Engineering a nanobody against a bacterial GIY-YIG protein

A glutamate stood out on a strand of the target, a bacterial GIY-YIG domain-containing protein, because it offered the starting nanobody both a charged side chain and a backbone to pair with. All structures and outcomes here were computed, not measured.

Target: MRCFLYILKSLKDQEYYIGIAEDVEKRLKQHNAGKTFSTRSRRPFLLIYEEEHPTREAARKREMFLKSYAGVKEKRKIVNRIKNIGL

Starting nanobody, numbered sequentially: QVQLQESGGGLVQAGGSLRLSCAASEHLSSNADLGWFRQAPGKEREFVAAILSVDNGAYYADSVKGRFTISRDNAKRTQYLQMSSLKPEDTAVYYCAAAVRVRYGGISVTIDYWGQGTQVTVSS

Backbone model:
Amino acid sequence: MRCFLYILKSLKDQEYYIGIAEDVEKRLKQHNAGKTFSTRSRRPFLLIYEEEHPTREAARKREMFLKSYAGVKEKRKIVNRIKNIGL
Amino acid sequence: QVQLQESGGGLVQAGGSLRLSCAASEHLSSNADLGWFRQAPGKEREFVAAILSVDNGAYYADSVKGRFTISRDNAKRTQYLQMSSLKPEDTAVYYCAAAVRVRYGGISVTIDYWGQGTQVTVSS
């Protein structure tokens, strides 16, 4: 079952949220509807990045990496690259 | 390249109204997210209002809820911010923004486009 790693940007605090989901659109709607306790106070969220993985396990490994200190440079590269694409 | 241009700013008395417009240089995808931000001197840029493509819903910062309304006219490639019951603390440069989704293979990214800003000054 395909699973996605996604990154959201809170429009309220300008900070990021990293998660995984098989259906990112549905998960984003849940975040913005206040259905997720940990993100309710930070609404609304903008989807800024998603990447496909062949399995939930693969997506979770990627999520854990990007949330770790070892992954901070890669996370920063992803979010800064988006700002600089110029489309 | 999408270019955004704001208009409609100016000086207004407290309690007054203004309508800001933001024209895009090209048609945006129906999946684009639209928004307004503002920045007062010495402060960080802050969120004001957005229309999000995921649900086509309008969202507002608590400080403007009930007083400001975001809308759009896709045929004119224009988004609007109707501001009512203006307060001196609404004084800021207002920026319109659009976030456009772009795909590269198995990766989707969102690109932010920003206008140059329009000054809104609310006198007491």

That glutamate, Glu50, formed a salt bridge with the nanobody's Arg101, while the CDR3 loop hydrogen-bonded along the target backbone from Leu47 to Glu52. CDR2 rested against a target helix bearing Glu25, Leu28, Lys29 and Asn32. Each nanobody mutant was made from the best sequence so far, called the working design.

The first mutant, with tryptophan in place of Ser53, was predicted to bind about as well as the working design. This CDR2 serine had no steady partner, whereas the indole lay against target Glu25. A ring beside a carboxylate may have offered little, and serine stayed.

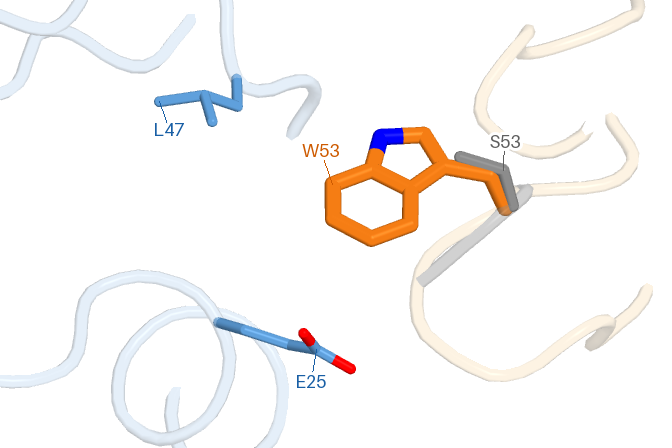
Tryptophan (orange) in place of Ser53 (gray), with target Glu25 and Leu47 (blue). Dashes in these pictures mark polar contacts in a single prediction; the discussion ignores those that don't recur across predictions.

Aspartate in place of Val54, with arginine in place of Thr110, greatly lowered predicted affinity. Valine had touched Glu25, Leu28 and Lys29 on the target helix, and threonine had hydrogen-bonded to the target backbone at Leu47 and Ile48. The mutant could not be placed reliably, so the cost of burying new charges was only a possible explanation.

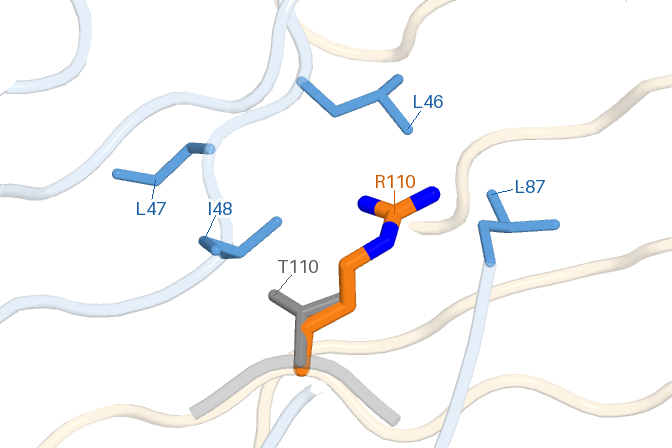
Arginine in place of Thr110, with target Leu46, Leu47, Ile48 and Leu87.

Incorporating threonine in place of Ala32 and serine in place of Gly106 boosted modelled affinity. Position 32 in CDR1 had no steady target contact before or after, and position 106 in CDR3 kept its backbone hydrogen bond with target Glu52. The contacts did not explain the gain. Both substitutions entered the working design.

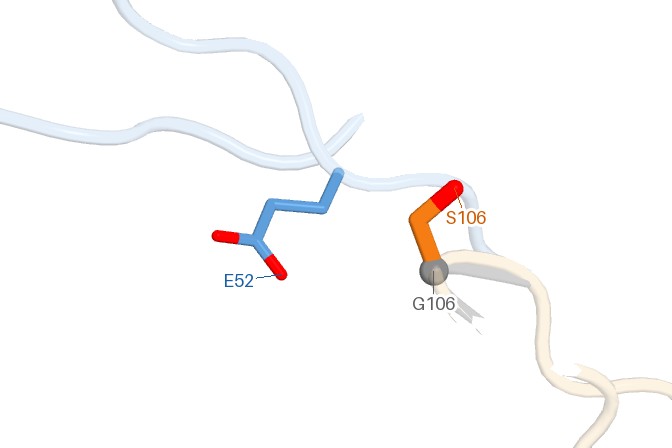
Serine in place of Gly106, with target Glu52.

The computed effect of tyrosine in place of both Asp33 and Arg101 was strongly negative. In CDR1, Tyr33 retained the aspartate's contact with target Leu46 and also reached Leu11. Tyr101 lay against target Leu47, as arginine did in this working design, and hydrogen-bonded to Glu50. The added contacts left the loss unexplained, and neither tyrosine was kept.

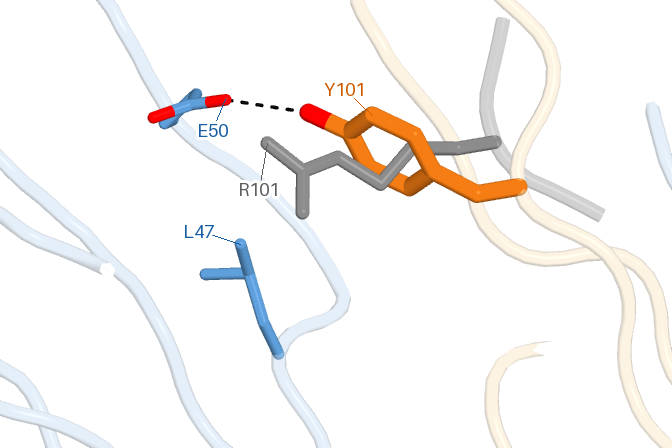
Tyrosine in place of Arg101, with target Leu47 and Glu50.

The mutant with alanine in place of Ser106 was predicted to be about as good a binder as the working design. The backbone bond to target Glu52 persisted, suggesting that the hydroxyl mattered little. Serine remained.

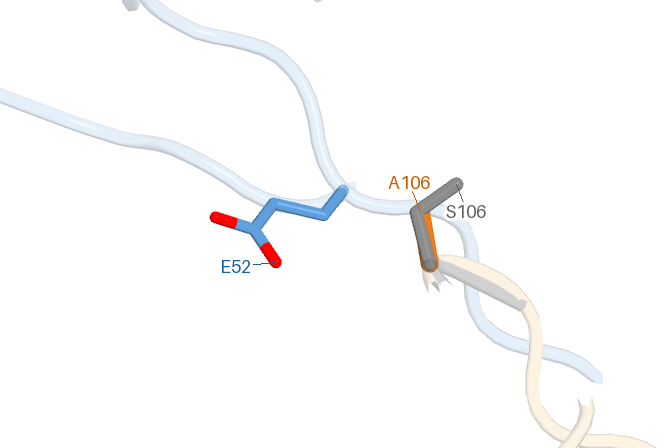
Alanine in place of Ser106, with target Glu52.

Relative to the working design, isoleucine in place of Val54 and leucine in place of Ile107 lowered expected affinity. Position 54 still met the target helix, and position 107 still met target Tyr49 and Glu51. Elsewhere, however, the nanobody's Tyr59 lost target Asn32, and its Ala99 lost target Leu46. Even these conservative changes of shape may have shifted how the nanobody sat.

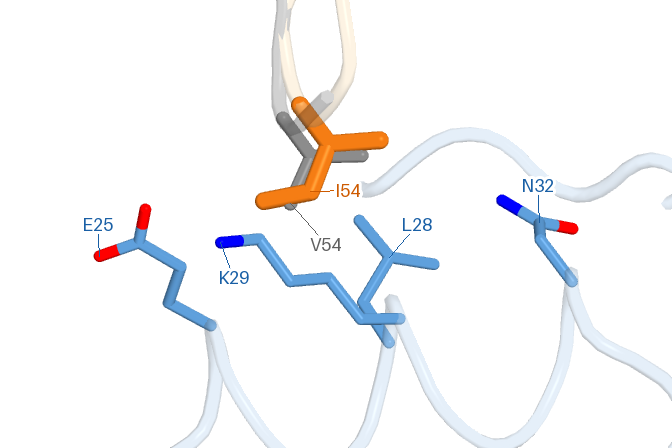
Isoleucine in place of Val54, with target Glu25, Leu28, Lys29 and Asn32.

Introducing serine in place of Asp33 and phenylalanine in place of Asp112 raised predicted affinity. Ser33 only grazed target Leu46, and the nanobody's Val109 lost a contact with target Ile82. But where Asp112 in CDR3 had lacked a steady partner, phenylalanine settled against target Leu46, Ile48 and Ile82. Covering this hydrophobic patch plausibly helped, as might removing a charge from beside it at position 33. Both substitutions were carried forward.

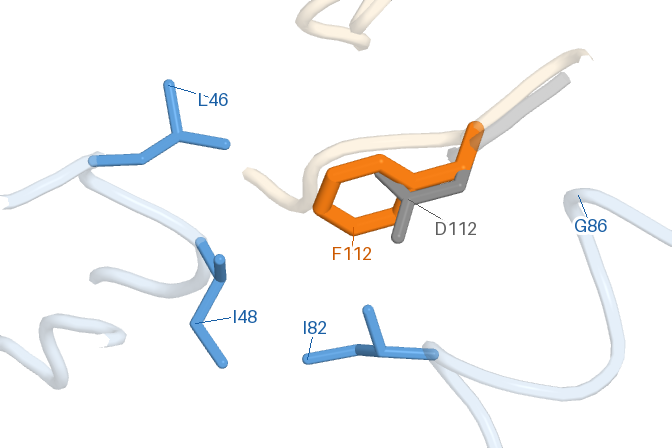
Phenylalanine in place of Asp112, with target Leu46, Ile48, Ile82 and Gly86.

Glycine in place of Ser106, with phenylalanine in place of Thr110, had a negative effect on modelled binding. The backbone bonds to target Glu52 and Ile48 survived, but the ring pressed against target Leu47 where threonine had made a hydrogen bond. The nanobody's Arg101 lost contact with that leucine, although its Ser108 gained a hydrogen bond to target Glu50. The ring may have crowded the strand edge.

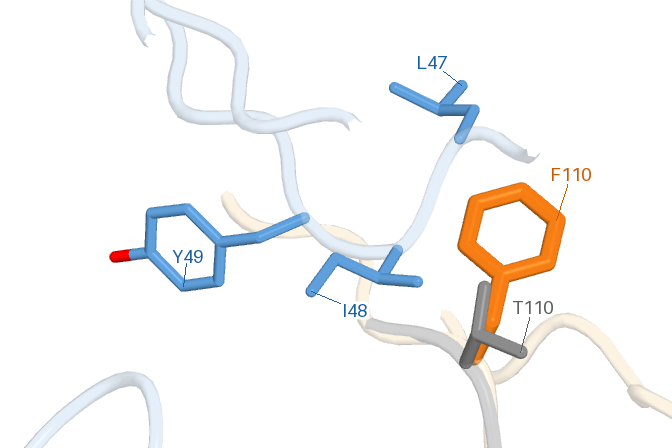
Phenylalanine in place of Thr110, with target Leu47, Ile48 and Tyr49.

With arginine in place of Val54 and tryptophan in place of Tyr59, the nanobody was predicted to bind about as well as before. Arginine formed a salt bridge with target Glu25 but gave up Leu28 and Lys29. Tryptophan kept target Asn32 and Pro44 and added Arg43, while neighbouring CDR2 residues also gained contacts. These gains may merely have offset the lost valine packing, and the pair was not adopted.

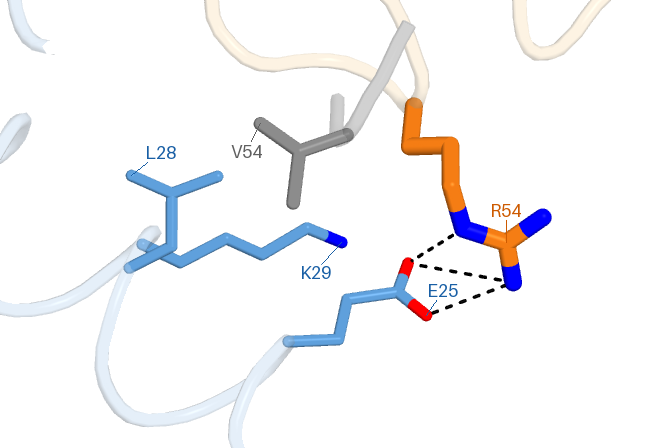
Arginine in place of Val54, with target Glu25, Leu28 and Lys29.

Asparagine in place of Ser108 and isoleucine in place of Thr110 kept computed affinity near baseline. CDR3 lost its hydrogen bonds to target Leu47, Ile48, Glu50 and Glu52, though Ile110 still touched Ile48. Instead, the backbones of Ile110 and Phe112 bonded to target Lys83, and Phe112 also bonded to target Ile85. One backbone pairing apparently compensated for another. The working design was unchanged.

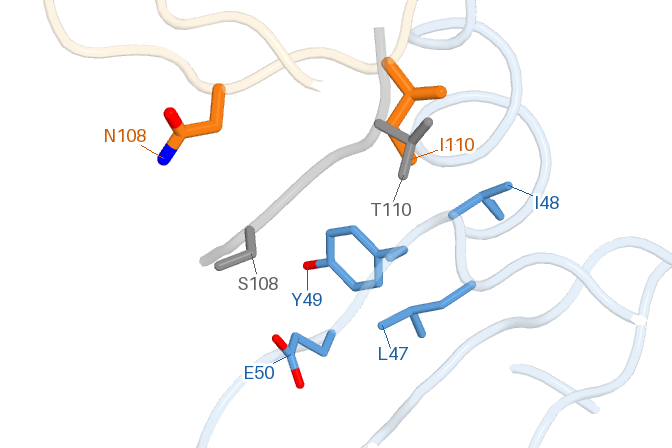
Isoleucine in place of Thr110 and asparagine in place of Ser108, with target Leu47 through Glu50.

Incorporating proline in place of both Ser33 and Arg101 reduced predicted affinity. Pro33 met target Leu46 more fully than serine had, but Pro101 lost the arginine's contact with target Leu47 and its salt bridge with Glu50. Those losses, or proline's constraint on either loop, could have been responsible.

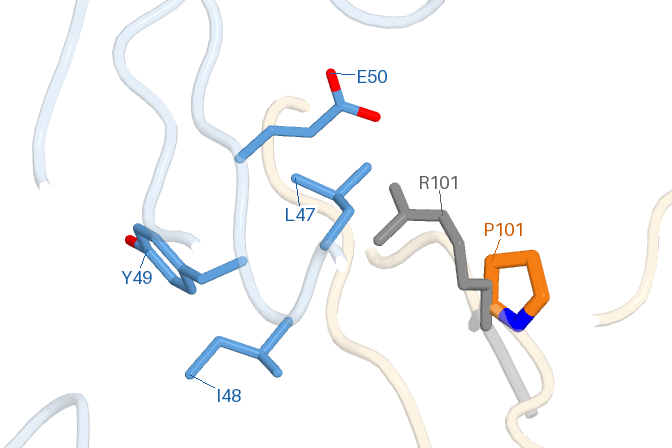
Proline in place of Arg101, with target Leu47 through Glu50.

The effect of glutamine in place of Val109 on modelled binding was positive. Valine had rested on target Tyr49, whereas glutamine lay against Ile82. The nanobody's Phe112 also gained backbone bonds to target Lys83 and Ile85 and a contact with Asn84. The longer, more flexible side chain may have let CDR3 engage the target's C-terminal loop while still holding the strand. Gln109 joined the working design.

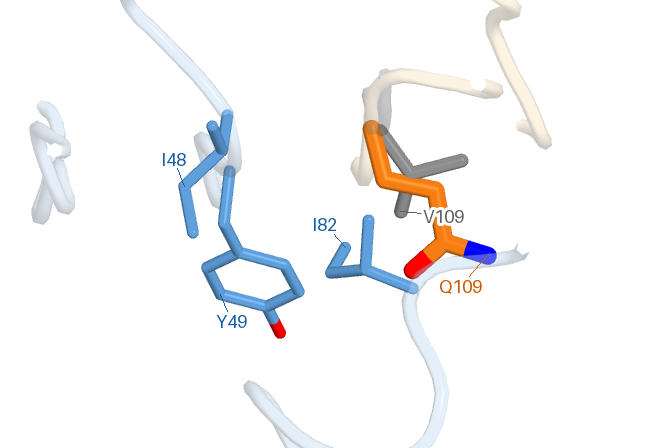
Glutamine in place of Val109, with target Ile48, Tyr49 and Ile82.

The mutant with tyrosine in place of Arg101 and arginine in place of Tyr113 was predicted to be a worse binder. Tyr101 kept target Leu47 but exchanged the Glu50 salt bridge for packing and a hydrogen bond. At the end of CDR3, position 113 moved from target Ile85 to Leu87, and contacts with target Glu25, Glu51 and Asn84 were lost elsewhere. Either substitution could have unsettled the fit.

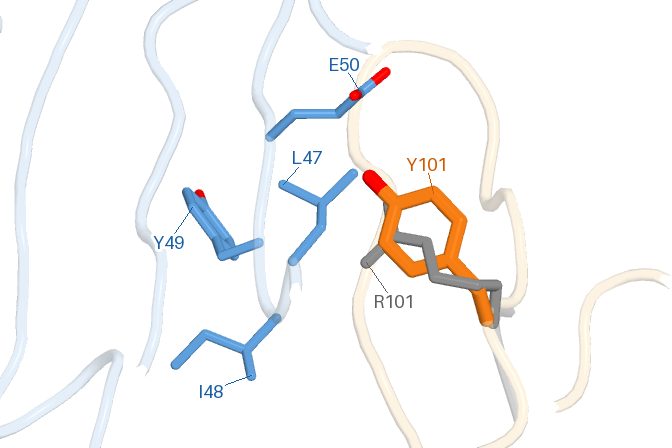
Tyrosine in place of Arg101, with target Leu47 through Glu50.

Serine in place of Tyr59 and histidine in place of Tyr113 lowered expected affinity. Serine kept target Pro44 but no longer reached Asn32, and histidine lost the tyrosine's hold on target Ile85. Hydrogen bonds from the nanobody's Phe112 and Trp114 to the target's C-terminal loop also disappeared. The smaller side chains apparently supported the interface less well.

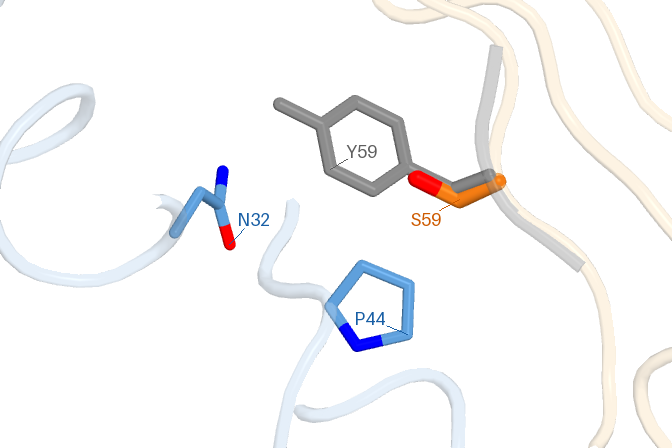
Serine in place of Tyr59, with target Asn32 and Pro44.

Introducing leucine in place of Ala50 and phenylalanine in place of Arg101 reduced computed affinity. In CDR2, leucine only brushed the target, much as alanine had. Phenylalanine touched target Leu47 and Glu50 but could not pair with the charge. The nanobody's Arg103 took over the salt bridge, yet its Phe112 lost target Ile48 and Asn84, suggesting a less favourable CDR3 arrangement.

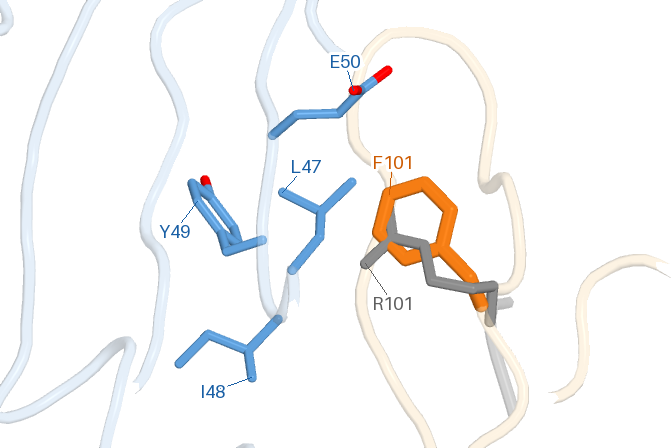
Phenylalanine in place of Arg101, with target Leu47 through Glu50.

The predicted effect of asparagine in place of Ser33 was roughly neutral. Asparagine packed against target Leu46, which serine only skimmed, so closer contact here seemed to add little. Serine was retained.

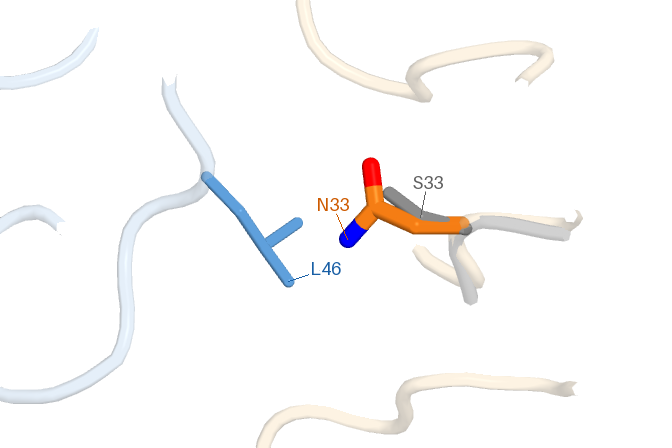
Asparagine in place of Ser33, with target Leu46.

The mutant with glycine in place of Ser106 was modelled to bind about as well as the working design, which kept serine. The backbone bond to target Glu52 again persisted. This hinted that Thr32 and Phe110 drove the earlier paired outcomes involving position 106, although the sequence backgrounds differed.

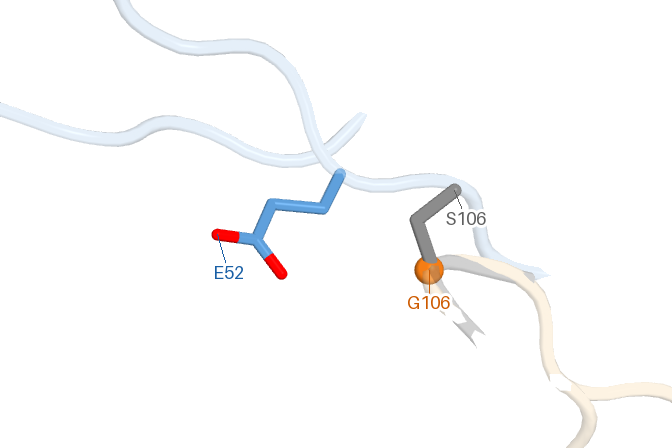
Glycine in place of Ser106, with target Glu52.

The best design carried Thr32, Ser33, Ser106, Gln109 and Phe112. It had a confidently modelled interface and was predicted to bind far better than the starting nanobody.

Final nanobody: QVQLQESGGGLVQAGGSLRLSCAASEHLSSNTSLGWFRQAPGKEREFVAAILSVDNGAYYADSVKGRFTISRDNAKRTQYLQMSSLKPEDTAVYYCAAAVRVRYGSISQTIFYWGQGTQVTVSS

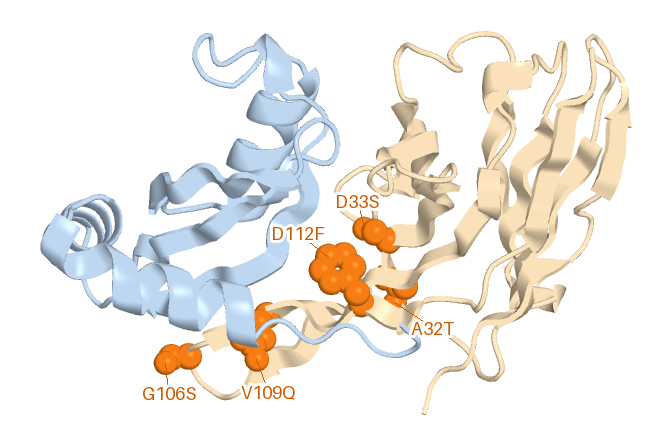
The final complex, with the target pale blue, the nanobody pale orange and its substituted side chains as orange spheres.

Overall, the predictions favoured a CDR3 whose backbone paired with both the target strand, through positions 106, 108 and 110, and the target's C-terminal loop, through Phe112 with support from framework Trp114. They favoured glutamine at 109 beside target Ile82, phenylalanine at 112 over target Leu46 and Ile48, tyrosine at 113 on target Ile85, and arginine at 101 opposite target Glu50. In CDR2, valine at 54 suited the target helix, and a large aromatic at 59 spanned target Asn32 and Pro44. Position 106 accepted glycine, alanine or serine, and position 33 accepted small, neutral polar residues.

The predictions disfavoured aromatics or proline at 101, arginine or phenylalanine instead of a compact branched residue at 110, aspartate at 54, and smaller residues at 59 and 113. Each of those cautions came from paired substitutions, so none could be pinned on one position alone.